# Shaping a minibinder against an Acidimicrobiales methyltransferase

An isoleucine on a surface helix is the landmark of this site on a methyltransferase from Acidimicrobiales. The starting design, a 73-residue helical minibinder, gathers side chains around it and reaches across to a neighboring pair of strands.

Target sequence: MTATLATDRGVFSAGQVDTGSRLLLISGPPPVVGDRVIVDVGAGYGPIAVTLAKKNPGATIWAVEVNPRARQLCERNAIALGLTNVRVVTPEEFPENLTVDRIWSNPPIRIGKAPLRELLSSWLTRLAPAGSAHLVVQKNLGADSLAKWLIAEGYGVERRAAQKGFRILDVKPKAEL

Starting binder: NDDDDDDEDGPKGLSPAERRIDIEQGIRDIARYDPEAAALIRRLVANGASLNEIEDAIAAIIDSPKFFDKLIQ

Backbone model:
Amino acid sequence: MTATLATDRGVFSAGQVDTGSRLLLISGPPPVVGDRVIVDVGAGYGPIAVTLAKKNPGATIWAVEVNPRARQLCERNAIALGLTNVRVVTPEEFPENLTVDRIWSNPPIRIGKAPLRELLSSWLTRLAPAGSAHLVVQKNLGADSLAKWLIAEGYGVERRAAQKGFRILDVKPKAEL
Amino acid sequence: NDDDDDDEDGPKGLSPAERRIDIEQGIRDIARYDPEAAALIRRLVANGASLNEIEDAIAAIIDSPKFFDKLIQ
């Protein structure tokens, strides 16, 4: 199976980057100098993670994925691209007390509202005070509802338009207690 | 009650006004990586291309290997 995302036969193939992940990469914020820990939640075969790793050579990109075949593909993609700063892990393998500078996610909306909120809470609470999260969600699949919930939980949230009815949610950590 | 707001945008897709907002943001995003590609899309807009034509042209750019190479630089 072909491992590279950017160079797969010079055209997109069966491993093509899905629309949401592509739009997040296009519309997401530029690299921040000094970022050390960046997490791709639900990395899949790694399109977001490997792109972040290339753009952020001084950071470690943690590609978090529950599906073992997806993790295997993600690791193969990182190796094929010559990236040494990608760590492909399960959620349980991520270091418990590691503070996160940036979170990027095309989150699994299909798992349902409550499990999604629980998943996002488990990661967003790890953000450093100057950190941020960047999520891509279709408007008709609950982007506004998710943004409202995050605001109610105490996060700062900016909603930005993207192509094809996708929205980017830029999330800032809760105020310090 | 926080679910009701999302359903108000309709089950199928976007209004023409919403599509125009998304198109404009897409052109701005492309311009960050490929100003010449963005200029081509803006010429289509200026020449009166349909929303479908403009959306298809944007998709062709953002799905291309060439654009992805620029994105990951």

That isoleucine is the target's I26. Each step mutates the current lead, the best design so far, and is compared with it. Every structure here, and every gain, loss or tie, is computed rather than measured.

## Step 1: D2G + P65I

The binder's D2 is a loop residue with no lasting target contact, while P65, in helix 4, rests on the target's G10 and F12. What D2G + P65I produces is much weaker predicted binding, and the pair is dropped. No reliable pose emerges. Proline may help set the start of helix 4, but the mutations cannot be judged separately.

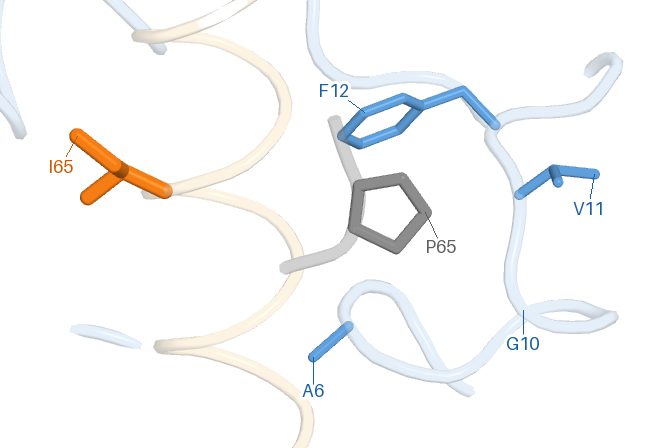
P65I laid onto the earlier pose near target G10 and F12, with the old side chain gray, the new one orange and target residues blue. Dashes in these pictures mark polar contacts in a single prediction; a bond that most other predictions lack is treated as absent in the text.

## Step 2: P11Y + S64Y

Both positions lie in binder loops: P11 holds no steady contact, and S64 grazes the target's R22. This variant is predicted to be less able to bind, so the starting design stays. Y11 lies against the target's K164, Y64 finds no partner, and the binder's Y33 loses its hydrogen bond to the target's I26 backbone. Large rings may suit these loops poorly.

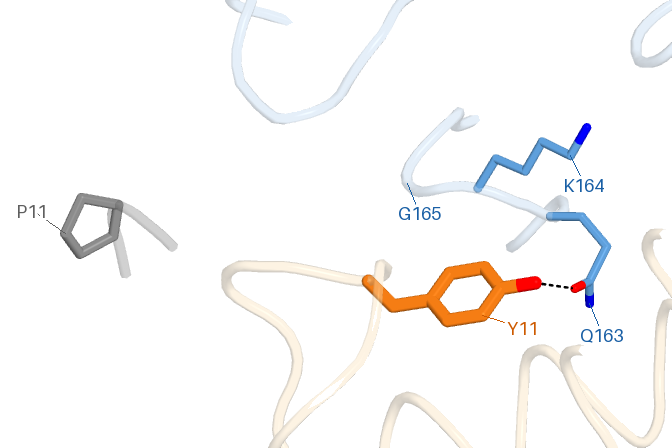
P11Y near target Q163, K164 and G165, with the old binder laid onto the new pose.

## Step 3: D6R + R32V

The binder's loop residue D6 has no regular partner, whereas R32, in helix 1, hydrogen-bonds to the backbone of target I26 and G28. Introducing D6R + R32V leaves predicted affinity about the same, and neither is kept. Neither new side chain engages the target. The pose shifts, and the binder loses the Y33 bond while gaining a backbone hydrogen bond from D3 to target K113. R32's bonds therefore look replaceable.

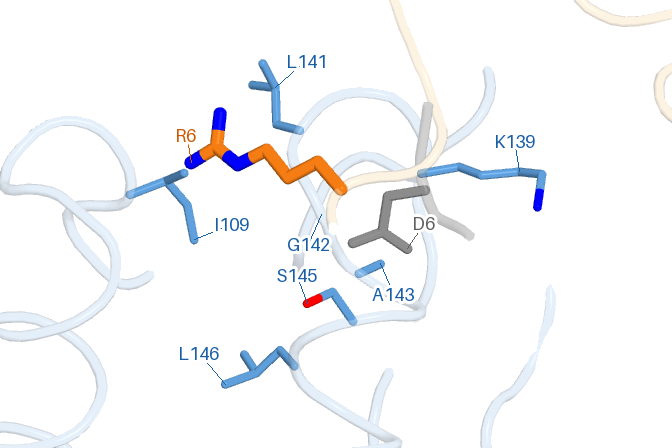
D6R, with target residues including I109, K139 and L141.

## Step 4: D3E + L14Y

In the binder's opening loop, D3 lacks a stable contact and L14 sits against target G165. What D3E + L14Y produces is essentially unaltered predicted binding, so the current lead stands. E3 stays free, and Y14 hydrogen-bonds to the G165 backbone. The binder's D63 loses its salt bridge to target R22, so gain and loss may cancel.

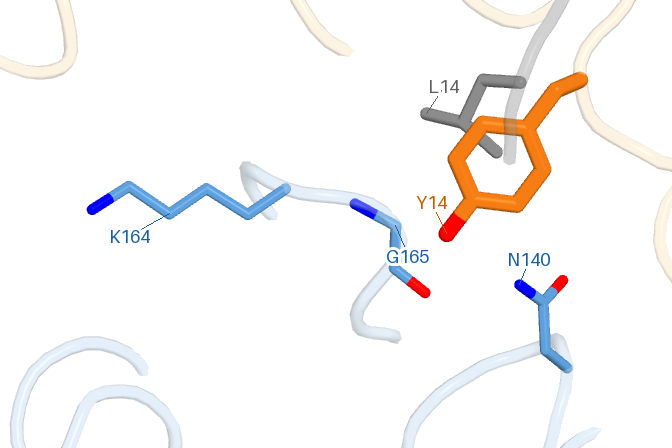
L14Y beside target N140, K164 and G165.

## Step 5: E18Y + D29P + R32M

All three sit in binder helix 1. E18 brushes target K139, D29 lies on target I26 and S27 and hydrogen-bonds to the serine, and R32 bonds to the target backbone. The variant is predicted to be far less able to bind and is discarded. It cannot be placed with confidence. D29P is the likeliest suspect, since proline disrupts a helix and cannot supply the bond to S27.

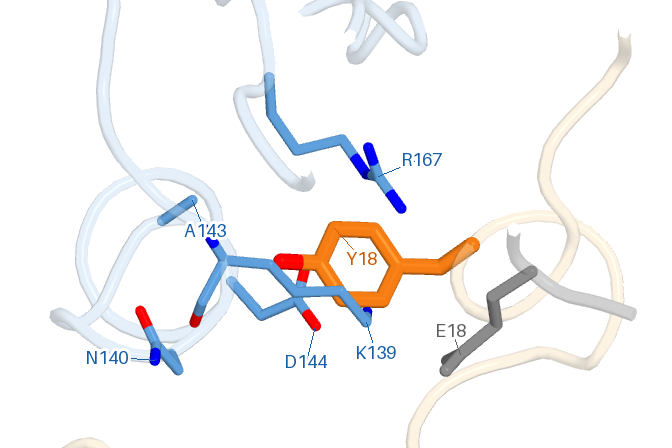
E18Y laid onto the earlier pose near target K139, D144 and R167.

## Step 6: D5Y + L14T + I62Y

The binder's D5 is unengaged and L14 touches target G165. I62, in helix 3, packs against target I26 and makes a backbone hydrogen bond to target R22. Introducing these mutations lowers predicted affinity, and none is retained.

Y5 meets target K113, T14 skims target R167, and Y62 spreads over target L23, I26 and Q163. However, the pose moves, and binder D22, D29 and Y33 all lose contacts. Tyrosine at 62 may be bulky enough to lever helix 1 out of position.

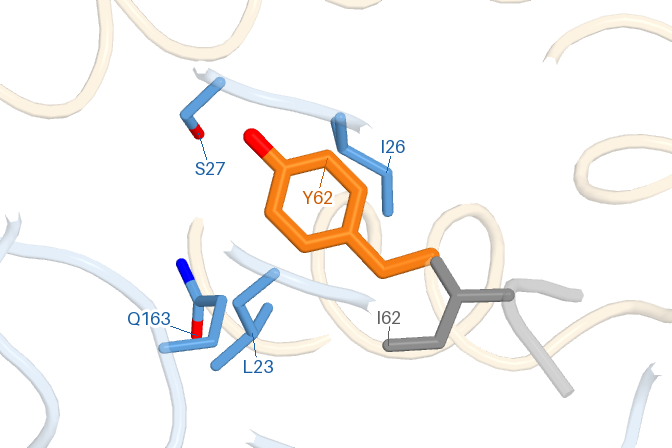
I62Y among target L23, I26, S27 and Q163.

## Step 7: G26K + L71P

The binder's G26, in helix 1, only just reaches target Q163. L71, in helix 4, covers target L25 and I26, and its backbone hydrogen-bonds to target K55. What G26K + L71P produces is far weaker predicted binding, and both are set aside. There is no trustworthy pose to inspect. Proline could distort helix 4 while removing hydrophobic cover, and lysine could bury a charge.

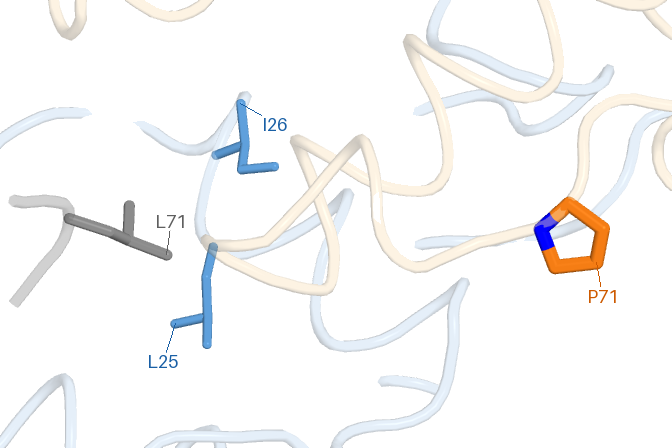
L71P laid onto the earlier pose beside target L25 and I26.

## Step 8: P11A + E18D

The binder's P11 has no consistent partner, and E18 lightly touches target K139. This variant is expected to be about as able to bind, leaving the current lead in place. Neither A11 nor D18 holds a target contact, suggesting that both positions are peripheral. The binder's Y33 bond disappears again, so its loss alone probably does not explain step 2.

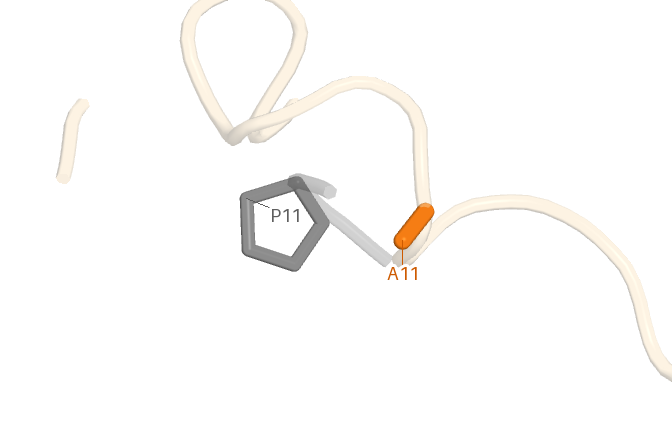
P11A, with the old binder laid onto the new pose and no target residue close enough to draw.

## Step 9: Q25K + A59M + D63N

The binder's Q25, in helix 1, rests on target A161. In helix 3, A59 grazes target K164 and D63 forms a salt bridge with target R22. Introducing Q25K + A59M + D63N greatly raises predicted affinity, and this variant becomes the current lead.

K25 only skims target R160 and A161, but M59 packs along K164, and N63 lies against target T19 and hydrogen-bonds to it. The pose shifts: binder D22 swaps its salt bridge from target R167 to R159, and binder D56 gains one with K164. Against this, binder I58 leaves target Q163, and binder D7 nears the like-charged target D144. Methionine suits the hydrocarbon stem of a lysine, so better seating of helix 3 is a plausible explanation, though the credit belongs to the whole set.

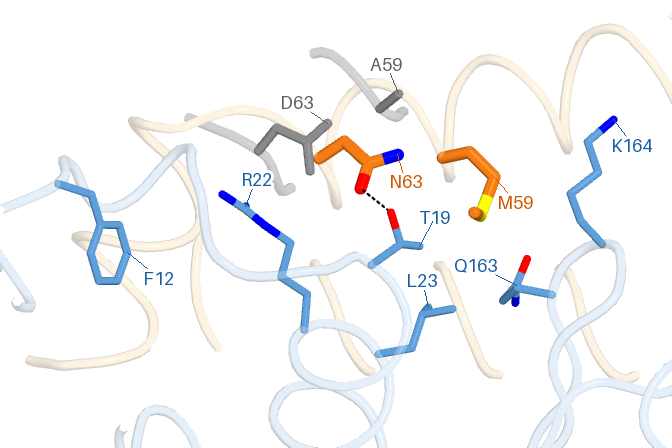
D63N and A59M with target T19, R22, L23 and K164.

## Step 10: K25M + M59F

The binder's K25 lightly touches target R160 and A161, and M59 lies along target K164. What K25M + M59F produces is much weaker predicted binding, so the current lead holds. M25 packs on A161, and F59 on target T19 and K164. The pose shifts, binder D22 returns from target R159 to R167, and binder N63 loses its bond to T19. The rigid ring may crowd a spot that flexible methionine fits, undoing part of step 9.

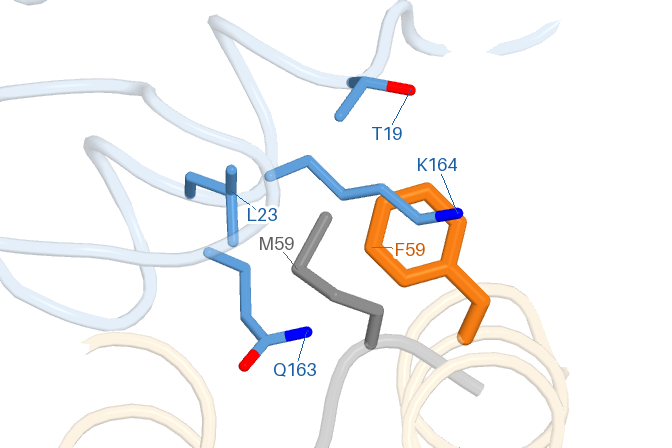
M59F with target T19, L23, Q163 and K164.

## Step 11: G26M + I72L

The binder's G26 barely reaches target Q163, while I72, in helix 4, sits on target T51 and K54. The variant is predicted to be better able to bind, and both mutations are carried forward.

L72 keeps the same partners, and M26 now packs against target L23 and Q163. Binder I58 regains Q163, and binder D7 is no longer close to target D144. Methionine probably fills space that glycine left empty, without the charge of the lysine tried in step 7, although I72L may also contribute.

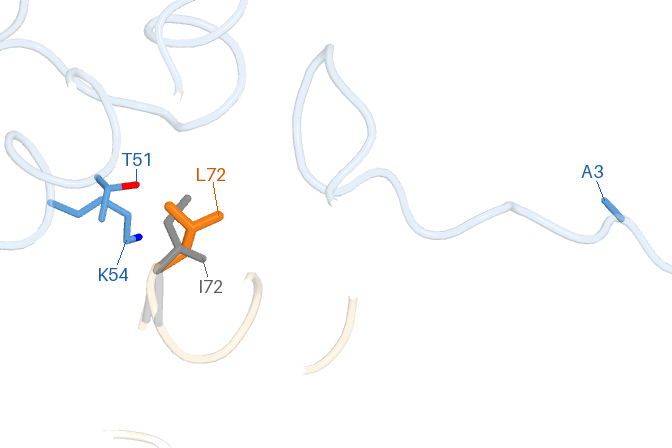
I72L beside target A3, T51 and K54.

## Step 12: D9N + L72F

The binder's loop residue D9 sits near the like-charged target D144, and L72 contacts target T51 and K54. Introducing D9N + L72F keeps predicted affinity roughly level, and the pair is not adopted. N9 has no steady partner, while F72 additionally reaches target V50 and L81. Binder N63 loses a backbone hydrogen bond to target R22. This patch seems to accept several hydrophobic shapes without rewarding extra size.

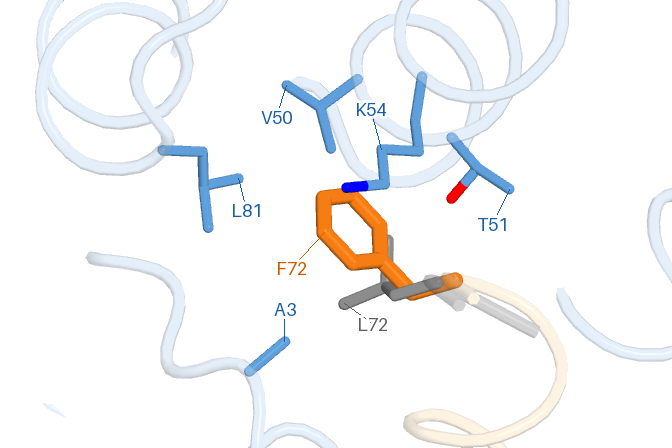
L72F among target V50, T51, K54 and L81.

## Step 13: L14M + E55K

The binder's L14 now grazes target R159, A162 and R167, and E55, in helix 3, lies against target K164. What L14M + E55K produces is far weaker predicted binding, and both are dropped. M14 remains marginal, and the new lysine scarcely touches target Q163 and K164. Binder D22 and I58 lose contacts with target A162 and Q163. Placing a positive charge beside K164 plausibly loosens this side of the interface.

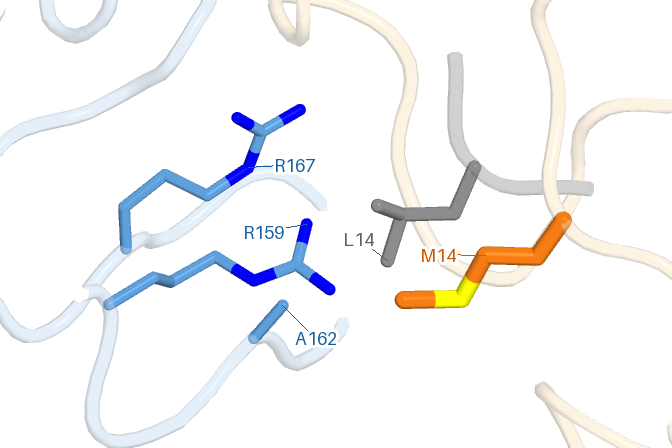
L14M near target R159, A162 and R167.

## Step 14: E55K + D56N

These neighboring acids in binder helix 3 both face target K164, E55 by packing and D56 through a salt bridge. The variant is predicted to be much less able to bind and is not kept. The new lysine only brushes target Q163, N56 trades the salt bridge for a hydrogen bond, and binder I58 again loses Q163. Binder K25 also approaches the like-charged target R160. Both variants containing E55K fare badly, which suggests that K164 prefers acidic neighbors, although E55K is never tested alone.

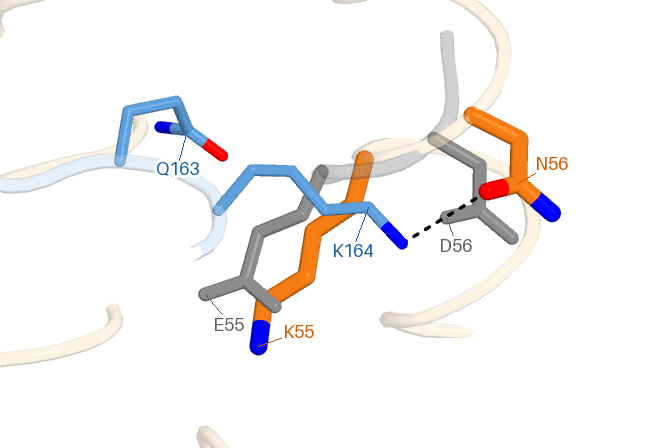
E55K and D56N beside target Q163 and K164.

## Step 15: I62V + F67M

The binder's I62 packs on target L23 and I26, with a backbone bond to target R22, while F67, in helix 4, also touches I26. Introducing I62V + F67M raises predicted affinity, making this the current lead. V62 and M67 keep the same partners, and binder N63 and F68 actually lose contacts with R22. The contacts do not explain the gain, though slimmer side chains may settle more comfortably around I26.

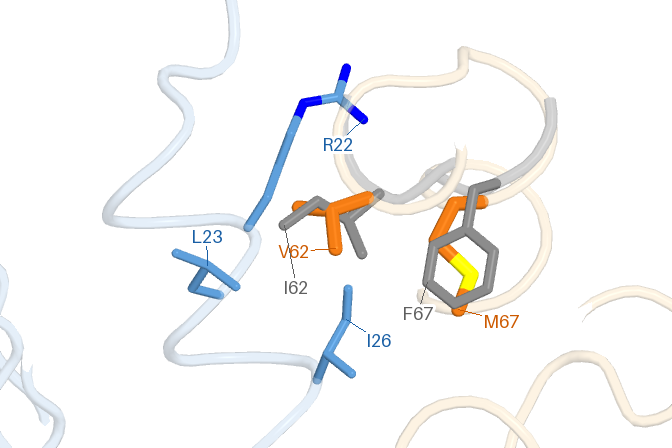
I62V and F67M with target R22, L23 and I26.

## Step 16: D4H + L71S

The binder's D4 is a free loop residue, and L71 covers target L25 and I26. What D4H + L71S produces is weaker predicted binding, so the current lead remains. H4 finds no partner. S71 preserves the backbone bond to target K55 but gives up the packing. New contacts from binder M26, Y33 and N63 apparently cannot compensate. Together with step 7, this points to a need for leucine-like hydrophobic bulk here.

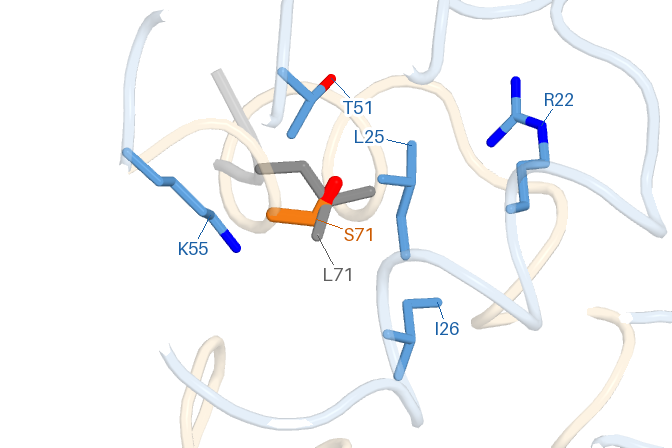
L71S near target L25, I26 and K55.

## Step 17: V62I + N63D

The binder's V62 contacts target R22, L23 and I26, and N63 hydrogen-bonds to target T19. This variant, which restores both starting residues, is predicted to be less able to bind and is left behind. I62 adds packing on R22, while D63 keeps the T19 contacts without recovering its original salt bridge. The contacts offer no clear cause, but slight crowding or an unpaired charge could be responsible.

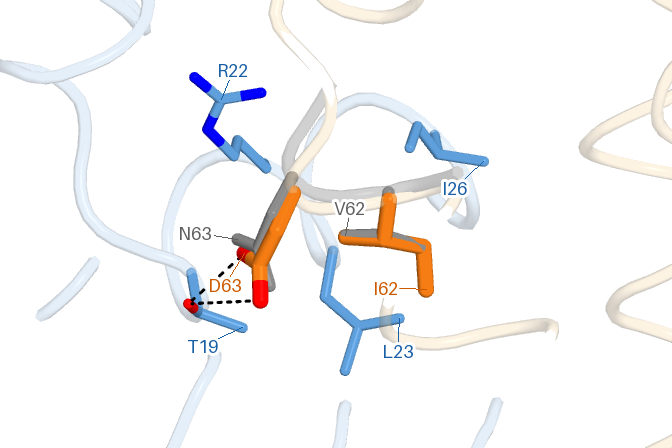
V62I and N63D with target T19, R22, L23 and I26.

## The final design

The best design is the one from step 15, carrying Q25K + G26M + A59M + I62V + D63N + F67M + I72L. It is predicted to bind far better than the start, with a confidently modelled interface.

Final binder: NDDDDDDEDGPKGLSPAERRIDIEKMIRDIARYDPEAAALIRRLVANGASLNEIEDAIMAIVNSPKMFDKLLQ

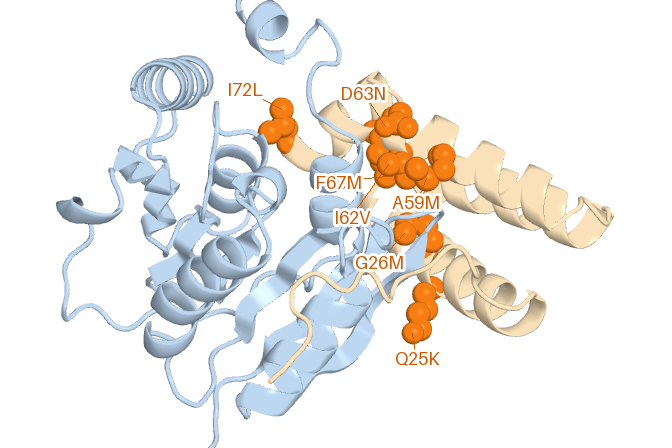
The whole final complex, with the target pale blue, the binder pale orange and side chains that differ from the start as orange spheres.

## What this target wants from a binder

The predictions favor a snug hydrophobic cover over target L23, L25 and I26: methionine at binder positions 26 and 67, valine at 62 and leucine at 71, with Y33 alongside. Binder position 72 accepts several hydrophobic side chains against target T51 and K54.

Around that center, they favor acids facing the target's basic residues, with binder D22 at R159 and binder E55 and D56 at K164, flanked by flexible M59. Binder N63 and D29 provide hydrogen bonds to target T19 and S27. The binder's acidic N-terminal tail appears to contribute little.

The predictions argue against proline at binder positions 29 and 71, aromatic rings at 59 and 62, lysine at 26 and 55, and a small polar residue at 71. Because every mutation comes with at least one other, these preferences remain inferences.